User: The target is a transmembrane protein from Shewanella.

Target sequence: MSHLIKLAALVAALYFGYQHWFAPYPLQTYRLTSVPVSLKLLPDPKVLHKQNTQVEFESLNTQKKADDKLTMFVMTFKSSMERFEPEDLEFLPYEMDKYTSMAGPEVAAILEELILSKGYINTNGMRGYEVEMRLPKDDTRMLQHIYIIDDHLLLLMASYQSSREEQTARNFLDSVQRL

Starting minibinder: NLEDRRNKLRIRVITLQGLNYYVAMGGKITKREVAKLILKKIMEALGENYEKNRDSVVMMLDVFYYVADILDGEEIEEFDEEDLEELEEEVEAE

Modelled complex:
Amino acid sequence: MSHLIKLAALVAALYFGYQHWFAPYPLQTYRLTSVPVSLKLLPDPKVLHKQNTQVEFESLNTQKKADDKLTMFVMTFKSSMERFEPEDLEFLPYEMDKYTSMAGPEVAAILEELILSKGYINTNGMRGYEVEMRLPKDDTRMLQHIYIIDDHLLLLMASYQSSREEQTARNFLDSVQRL
Amino acid sequence: NLEDRRNKLRIRVITLQGLNYYVAMGGKITKREVAKLILKKIMEALGENYEKNRDSVVMMLDVFYYVADILDGEEIEEFDEEDLEELEEEVEAE
């Protein structure tokens, strides 16, 4: 009996120790107000919503409290002057590539060197575009996801450095879901 | 029309690339320096169509400053028509 109890206690200690040090950080579910979308973020985001007759803009911003390398940002944007259409996503990567080279040779060289990957994605049935970049100072990476939802632009960005932070950031990005 | 819609997409894309550049520079460049680069490239991309799209430019530069201020953890400052006029003068003087 005591040997089995000691073994169970050891296994529990190893399991909870592993979870404490290595598992991704827990996220909480949030629902946007401007578009029918839910997603998961680090808790206690700063929330802002700006709306007038010309613009609807919503953002959520959060970071790991003791860590400035794991950040999460969400933004929606709509203008009364122009509404996005589904085919705009098909032109967006072409235009992005074009204007990377047109920003001038110094800017273009910097952006091209920092981009690690880009391409179309599908997240929970939503077609989007992904860009991953390495920031120059300390090998922090940033992932950017772009979607078009009900005539709004939806932009998600996450920064991370460690594997734990990367998995947490990807859990955030993969959580985006149309309701 | 199609051309007008494509010009507004160009404004948004150039602004997004400017934001990416601002973030990538990690404090080595100011918001105003990047805003000038954004404006210069929009003027180059739109050419004669710039003037009829100035309202979209003000709006997108306001979004740029807004996002940059959030990412920097600073208080939000608005960007308006007068601010655009100042940037236009600076860009044209170069």
């Amino acid at each position: 009996m005591s040997h089995l109890i000691k073994l169970a206690a050891l296994v529990a200690a190893l399991y909870f120790g592993y979870q404490h040090w290595f598992a991704p950080y827990p996220l909480q579910t949030y629902r946007l107000t401007s578009v029918p979308v839910s997603l998961k973020l680090l808790p206690d985001p700063k929330v802002l919503h700006k709306q007038n007759t010309q613009v609807e803009f919503e953002s959520l911003n959060t970071q790991k409290k003791a860590d400035d390398k794991l950040t999460m940002f969400v933004m929606t944007f709509k203008s009364s002057m122009e509404r996005f259409e589904p085919e705009d996503l098909e032109f967006l990567p072409y235009e992005m590539d074009k204007y990377t080279s047109m920003a001038g040779p110094e800017v273009a060289a910097i952006l091209e060197e920092l981009i690690l990957s880009k391409g179309y994605i599908n997240t929970n049935g939503m077609r989007g575009y992904e860009v991953e970049m390495r920031l120059p100072k300390d090998d922090t990476r940033m992932l950017q996801h772009i979607y078009i939802i009900d005539d709004h632009l939806l932009l998600l960005m996450a920064s991370y450095q460690s594997s734990r932070e990367e998995q947490t950031a990807r859990n955030f990005l993969d959580s985006v879901q149309r309701l | 029309n199609l051309e007008d819609r494509r010009n507004k997409l160009r404004i948004r894309v150039i602004t997004l690339q400017g934001l990416n550049y601002y973030v990538a520079m990690g404090g080595k460049i100011t918001k105003r320096e990047v805003a000038k680069l954004i404006l210069k490239k929009i003027m180059e991309a739109l050419g004669e169509n710039y003037e009829k799209n100035r309202d979209s430019v003000v709006m997108m530069l306001d979004v740029f400053y807004y996002v940059a201020d959030i990412l920097d953890g600073e208080e939000i400052e608005e960007f308006d028509e007068e601010d655009l006029e100042e940037l236009e003068e600076e860009v044209e003087a170069e």

All structures and binding changes here are computational predictions, not measurements.

What does the binder substitution p.Gln17Lys do in the first trial?

Reply: Predicted affinity decreases, so the starting design remains the template, the best design so far. In helix 1, Gln17 hydrogen-bonds to the target's Thr100 and Met96 backbone. Lysine keeps the backbone bond but only rests against Thr100, and the missing bond may explain the drop.

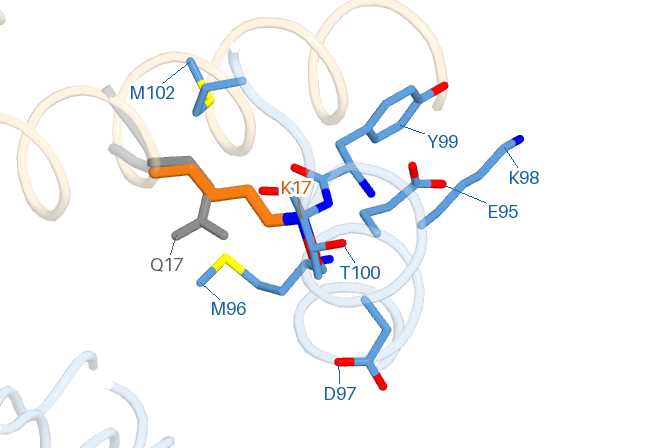
p.Gln17Lys near target Met96, Tyr99 and Thr100, with the old side chain gray, the new one orange and target residues blue. The close-ups each come from a single predicted structure, whose polar contacts are dashed; a bond that most other predictions lack is treated as absent in the text.

User: What about p.Asn20Glu, a turn further along?

Reply: It ranks worse than the template. Binder Asn20 touches target Met133 and hydrogen-bonds to Gln144, whereas glutamate merely touches Gln144. A longer, charged side chain probably fits this partly nonpolar site poorly.

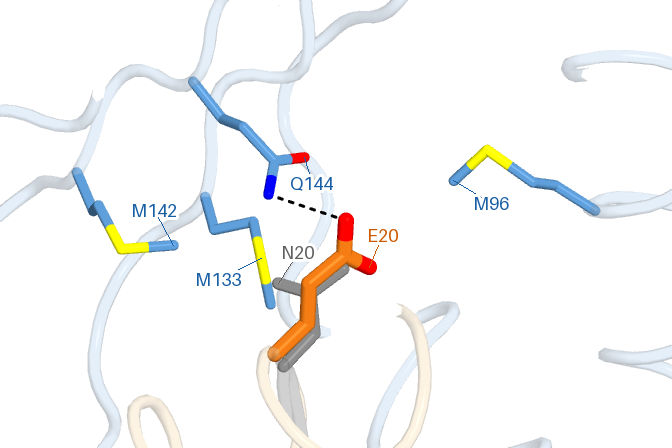
p.Asn20Glu beside target Met133 and Gln144.

User: And p.Asn53Phe in helix 3?

Reply: Computed binding goes up, and this becomes the template. Neither side chain contacts the target steadily, so the benefit may be indirect. Binder Val63, Tyr66 and Glu78 gain contacts with target Phe57, Met75 and Lys50, respectively, although some other contacts disappear.

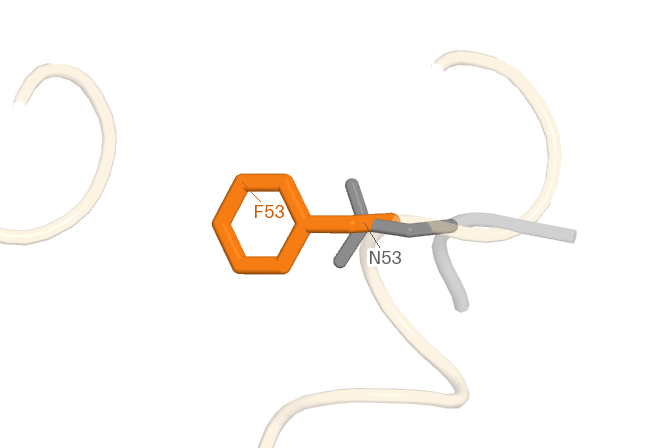
p.Asn53Phe, with no target residue near enough to draw.

User: How does p.Ala45Leu in helix 2 fare?

Reply: It is predicted to be neutral, and the template stays. Both residues lie against target Tyr99, and the extra bulk finds no new partner.

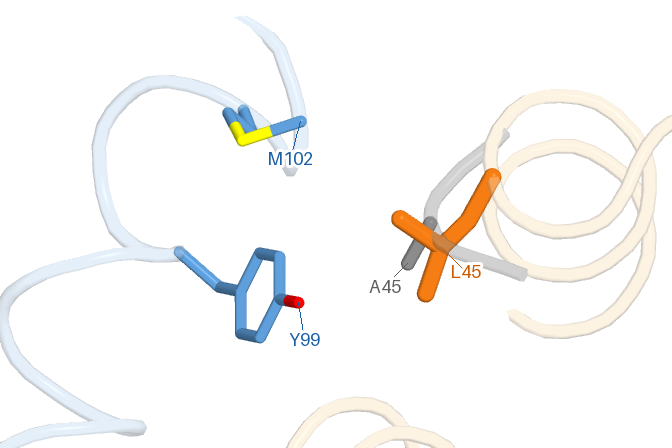
p.Ala45Leu near target Tyr99 and Met102.

User: What happens with p.Tyr21Arg in helix 1?

Reply: Predicted affinity decreases sharply. Binder Tyr21 covers the target's Val107 and Leu111, while arginine retains only Leu111. Replacing an aromatic ring with a charge likely suits this hydrophobic patch badly. Binder Tyr66 also loses its hydrogen bond to target Ser59.

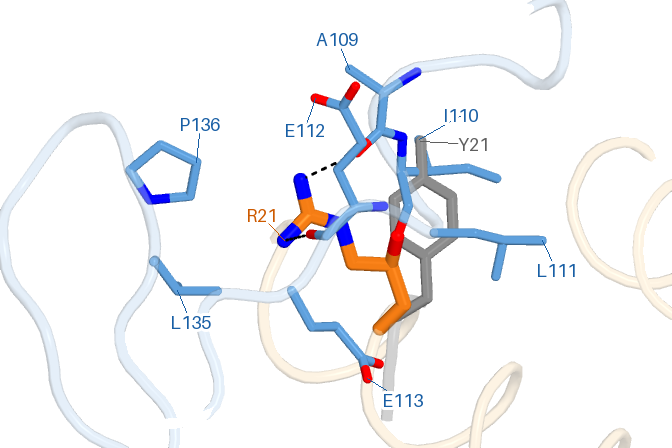
p.Tyr21Arg near target Leu111, with the old binder laid onto the new pose.

User: Suppose p.Arg6Asn, p.Ile14Pro, p.Asp62Leu and p.Leu71Ser come together?

Reply: The combination ranks far worse. In binder helix 1, position 6 loses its salt bridge to target Glu95, and Pro14 still touches target Tyr99 but may distort the helix. In helix 3, position 62 loses its salt bridge to target Lys50, and position 71 gives up hydrophobic contact with target Phe73 and Met157. Any of these could contribute, and the trial does not separate them.

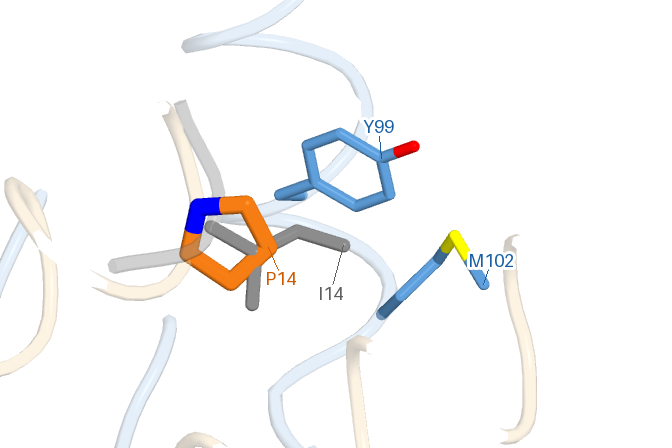
p.Ile14Pro beside target Tyr99 and Met102.

User: What does p.Arg12Lys do in helix 1?

Reply: Computed binding is about unchanged, so the template keeps arginine. Lysine preserves packing against target Glu82 and Phe84 and the Glu82 salt bridge. It loses the bridge to Asp88 and a hydrogen bond to the Arg83 backbone, suggesting that those links add little here.

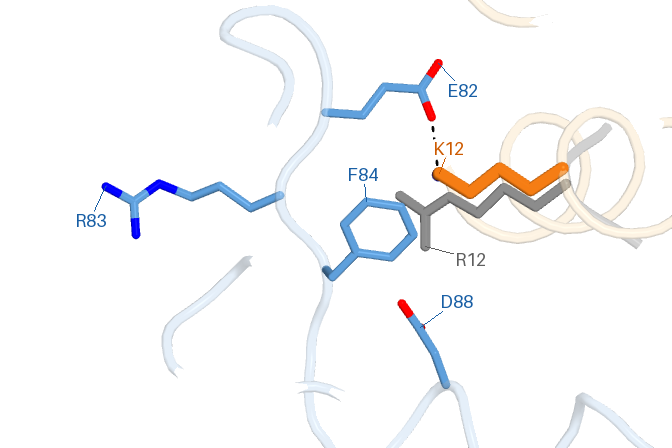
p.Arg12Lys with target Glu82, Arg83, Phe84 and Asp88.

User: And p.Ala24Gly in the same helix?

Reply: It ranks about the same and is not kept. Alanine only grazes target Leu111, Leu114, Leu135 and Pro136, and glycine still skims the last three, so the methyl group seems to contribute little.

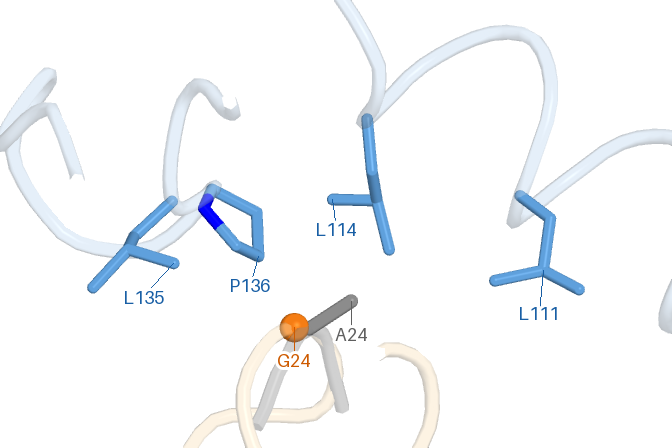
p.Ala24Gly near target Leu111, Leu114, Leu135 and Pro136.

User: What follows from p.Glu78Lys in a binder loop?

Reply: This substitution is predicted to impair binding. Glutamate lies against target Lys50, whereas lysine has no stable partner. The charge reversal plausibly turns attraction into repulsion.

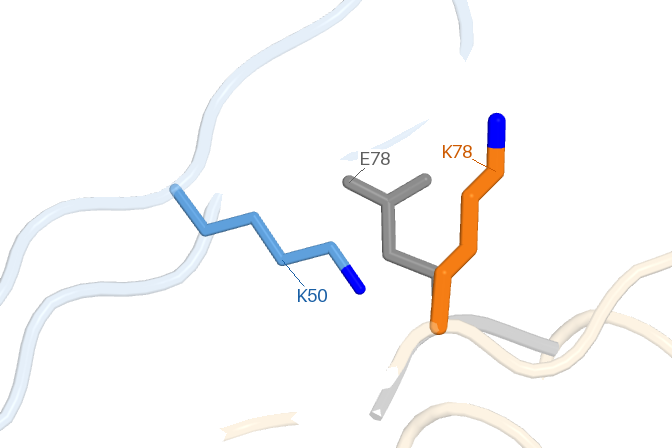
p.Glu78Lys and target Lys50.

User: How about p.Ser56Met in helix 3?

Reply: Predicted affinity increases greatly, making this the new template. Serine's hydrogen bond to target Glu82 gives way to one from the Met56 backbone to target Gln54, and the binder shifts its pose. Binder Asn1 and Arg5 now reach target Glu82, while binder Arg10 leaves target Tyr99 and the similarly charged Lys98. A backbone bond does not require methionine, so the gain may come from the overall repositioning.

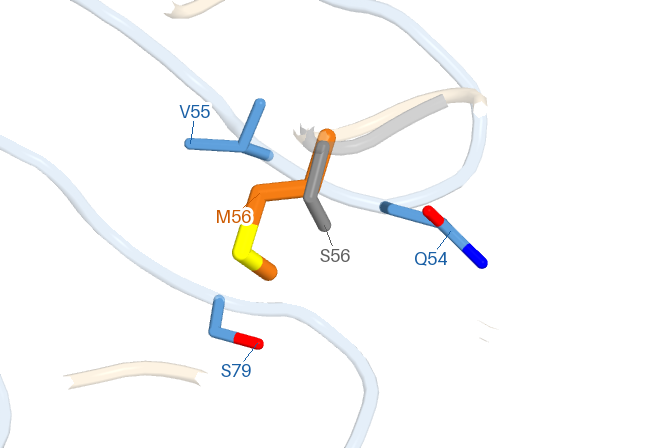
p.Ser56Met near target Gln54, Val55 and Ser79, with the old binder laid onto the new pose.

User: What about p.Met60Tyr, a turn along that helix?

Reply: Computed binding goes down steeply. Tyrosine keeps methionine's contact with target Phe77 and adds a hydrogen bond to Glu82, but the pose moves. Binder Asn1 and Arg5 lose target Glu82, and binder Arg10 returns beside target Lys98. The bulky ring may be incompatible with the template's placement.

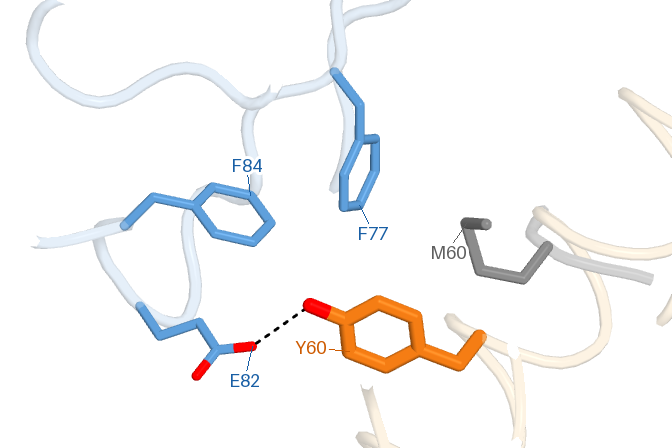
p.Met60Tyr with target Phe77, Glu82 and Phe84.

User: How do p.Arg5Tyr, p.Arg6Lys, p.Met56Val and p.Met59Ile fare together?

Reply: They rank worse than the template. Binder positions 5 and 6 lose their salt bridges to target Asp88, though Tyr5 hydrogen-bonds to it. Binder Val56 lacks the backbone bond to target Gln54, and Ile59 trades the target's Lys50 to Asn52 stretch for Phe77, Ser79 and Met81. The binder shifts again, and no single substitution can be blamed.

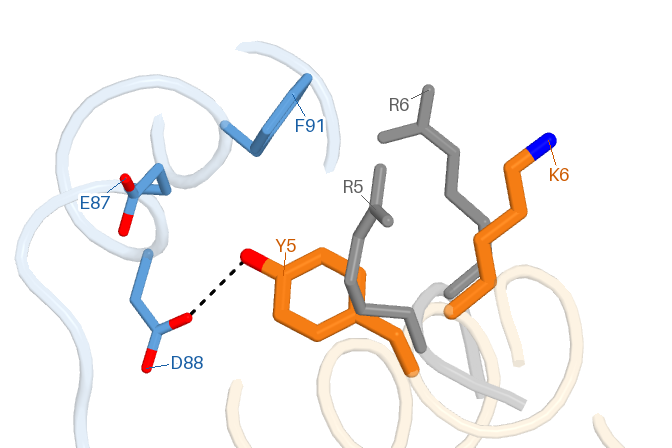
p.Arg5Tyr and p.Arg6Lys near target Glu87, Asp88 and Phe91, with the old binder laid onto the new pose.

User: What is the effect of p.Asn20Gln?

Reply: It is predicted to be strongly deleterious. Like asparagine, glutamine touches target Met133 and hydrogen-bonds to Gln144, so local contacts do not explain the result. Farther away, binder Arg6 loses its salt bridge to target Asp88, and binder Arg10 approaches target Lys98. The extra length may nudge helix 1 in this template.

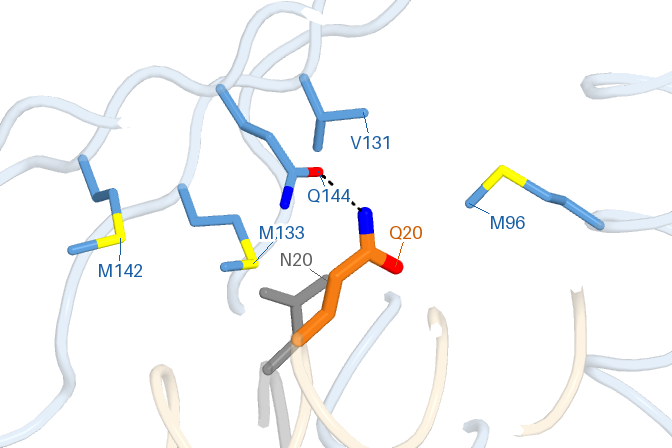
p.Asn20Gln among target Met96, Met133, Met142 and Gln144.

User: And p.Arg5Lys, p.Arg6Ser, p.Leu19Trp and p.Asp55Gln in one trial?

Reply: Predicted affinity holds about level, and the template stands. Binder positions 5 and 6 give up their bridges to target Asp88, and position 55 loses a hydrogen bond to target Thr53. Meanwhile, binder Ser6 bonds to target Glu95, Trp19 reaches target Met142 as well as Met157, and binder Lys8 bridges to target Asp88. Gains and losses may cancel.

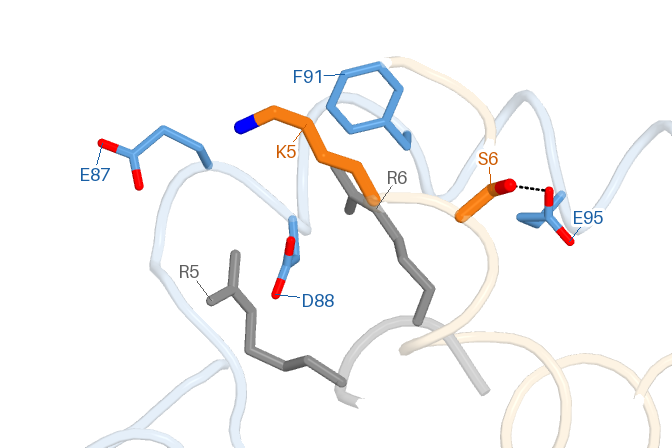
p.Arg5Lys and p.Arg6Ser near target Asp88, Phe91 and Glu95, with the old binder laid onto the new pose.

User: What about p.Arg5His, p.Lys8Gln, p.Arg12Phe and p.Asp55Glu?

Reply: This set is predicted to improve binding and becomes the template. Binder Phe12 keeps arginine's contacts with target Phe77 and Leu153 and exchanges Phe84 for Ile146 and Leu155, a nonpolar setting that should suit a ring better than a charge. Binder His5 replaces a salt bridge with hydrogen bonds to target Asp88 and the Arg83 backbone. Binder Gln8 retains bonds to target Ser79 and Glu82, while Glu55 keeps its backbone bonds to target Asn52 and Gln54 but loses Thr53. The credit belongs to the group.

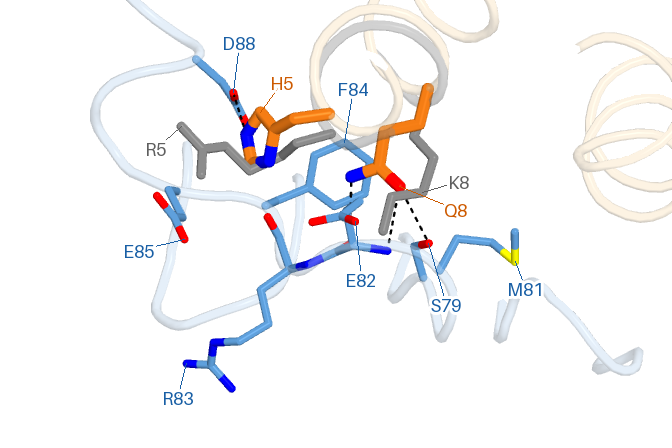
p.Arg5His and p.Lys8Gln with target Ser79, Glu82, Arg83 and Asp88.

User: What does p.Met59Leu do in helix 3?

Reply: It is predicted to be neutral, so methionine stays. Both residues touch target Lys50, Gln51, Asn52 and Val55, suggesting that either hydrophobic side chain fills the space adequately.

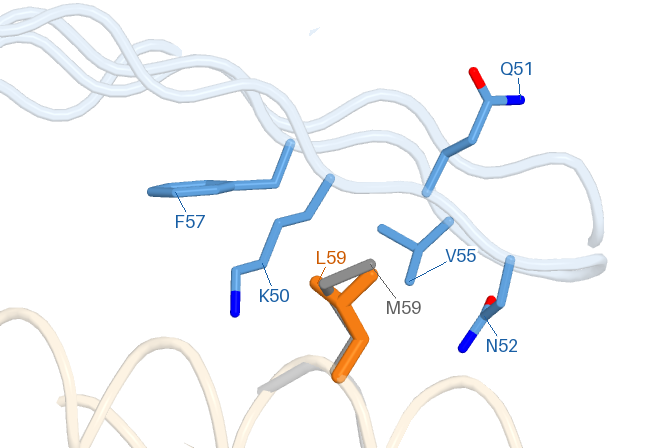
p.Met59Leu beside target Lys50, Gln51, Asn52 and Val55.

User: And p.Glu55Asn in that helix?

Reply: Computed binding hardly moves, and the template is unchanged. Asparagine adds a hydrogen bond to target Thr53 and preserves those to Asn52 and Gln54. The preserved bonds use the binder's backbone, which may explain the tolerance.

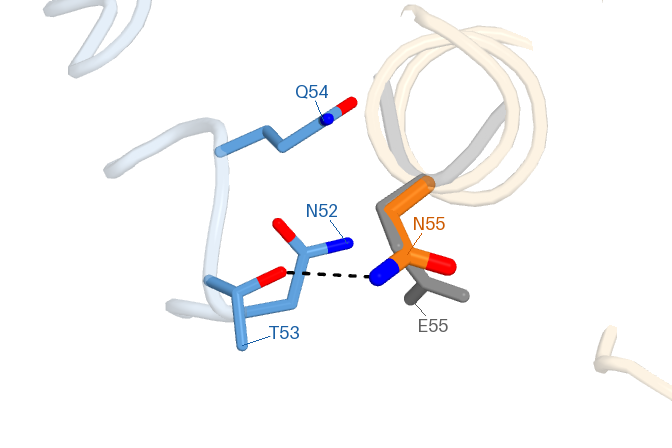
p.Glu55Asn with target Asn52, Thr53 and Gln54.

User: How does the combination of p.Gln17Ser, p.Asn20Gln, p.Met59Leu and p.Ile70Val compare?

Reply: It ranks about level with the template and is not carried forward. Binder Ser17 loses the hydrogen bonds to target Met96 and Thr100. Binder Gln20 still bonds to target Gln144, Leu59 adds target Phe57, and Val70 stays against target Phe73. Since p.Asn20Gln alone ranks far worse on an earlier template, its cost appears to depend on context. A smaller neighbor at binder position 17 might make room, but nothing isolates that effect.

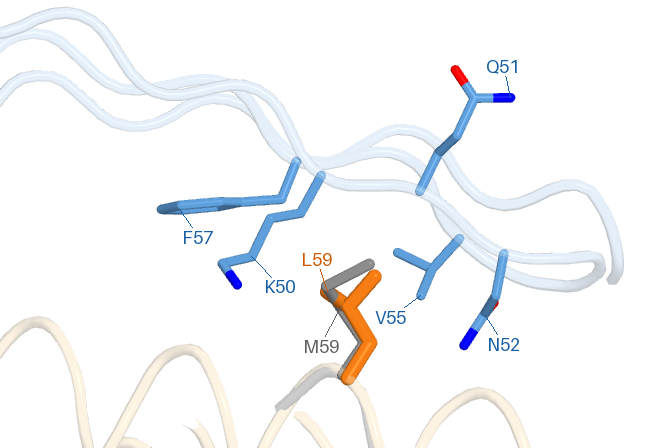
p.Met59Leu near target Lys50, Val55 and Phe57.

User: Which design ranks best overall?

Reply: The one carrying p.Asn53Phe and p.Ser56Met plus p.Arg5His, p.Lys8Gln, p.Arg12Phe and p.Asp55Glu. It ranks far better than the start, and its interface is predicted with confidence.

Its sequence: NLEDHRNQLRIFVITLQGLNYYVAMGGKITKREVAKLILKKIMEALGENYEKFREMVVMMLDVFYYVADILDGEEIEEFDEEDLEELEEEVEAE

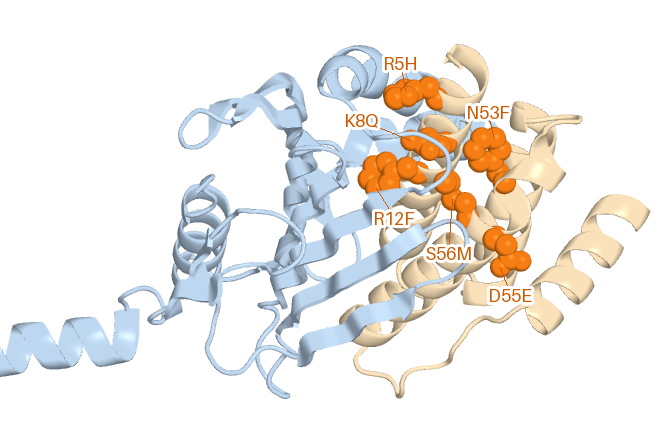
The final complex, with the target pale blue, the binder pale orange and side chains that differ from the start as orange spheres.

User: What does this target want from a binder?

Reply: The predictions favor a hydrophobic face, mainly on helices 1 and 3, supported by polar contacts. In helix 1, that means binder Phe12 against target Phe77 and Leu153, Tyr21 by target Val107, and the neutral amides Gln17 and Asn20 bonding to target Thr100 and Gln144. Binder His5 and Gln8 supply hydrogen bonds around the target's Glu82 loop, though their benefit is not separated from the substitutions accompanying them.

In helix 3, they favor binder Phe53 and Met56 beside target Met81, backbone bonds to target Gln54, and nonpolar residues at positions 59, 60, 63, 67, 70 and 71 over the target's strands. Acidic binder residues at 62 and loop position 78 pair with target Lys50.

They disfavor lysine at binder positions 17 and 78, glutamate at 20, arginine at 21 and tyrosine at 60. Glutamine at 20 is risky depending on context, and proline within helix 1 is suspect. The single substitutions tried at 24, 45, 55 and 59 leave predicted binding about the same.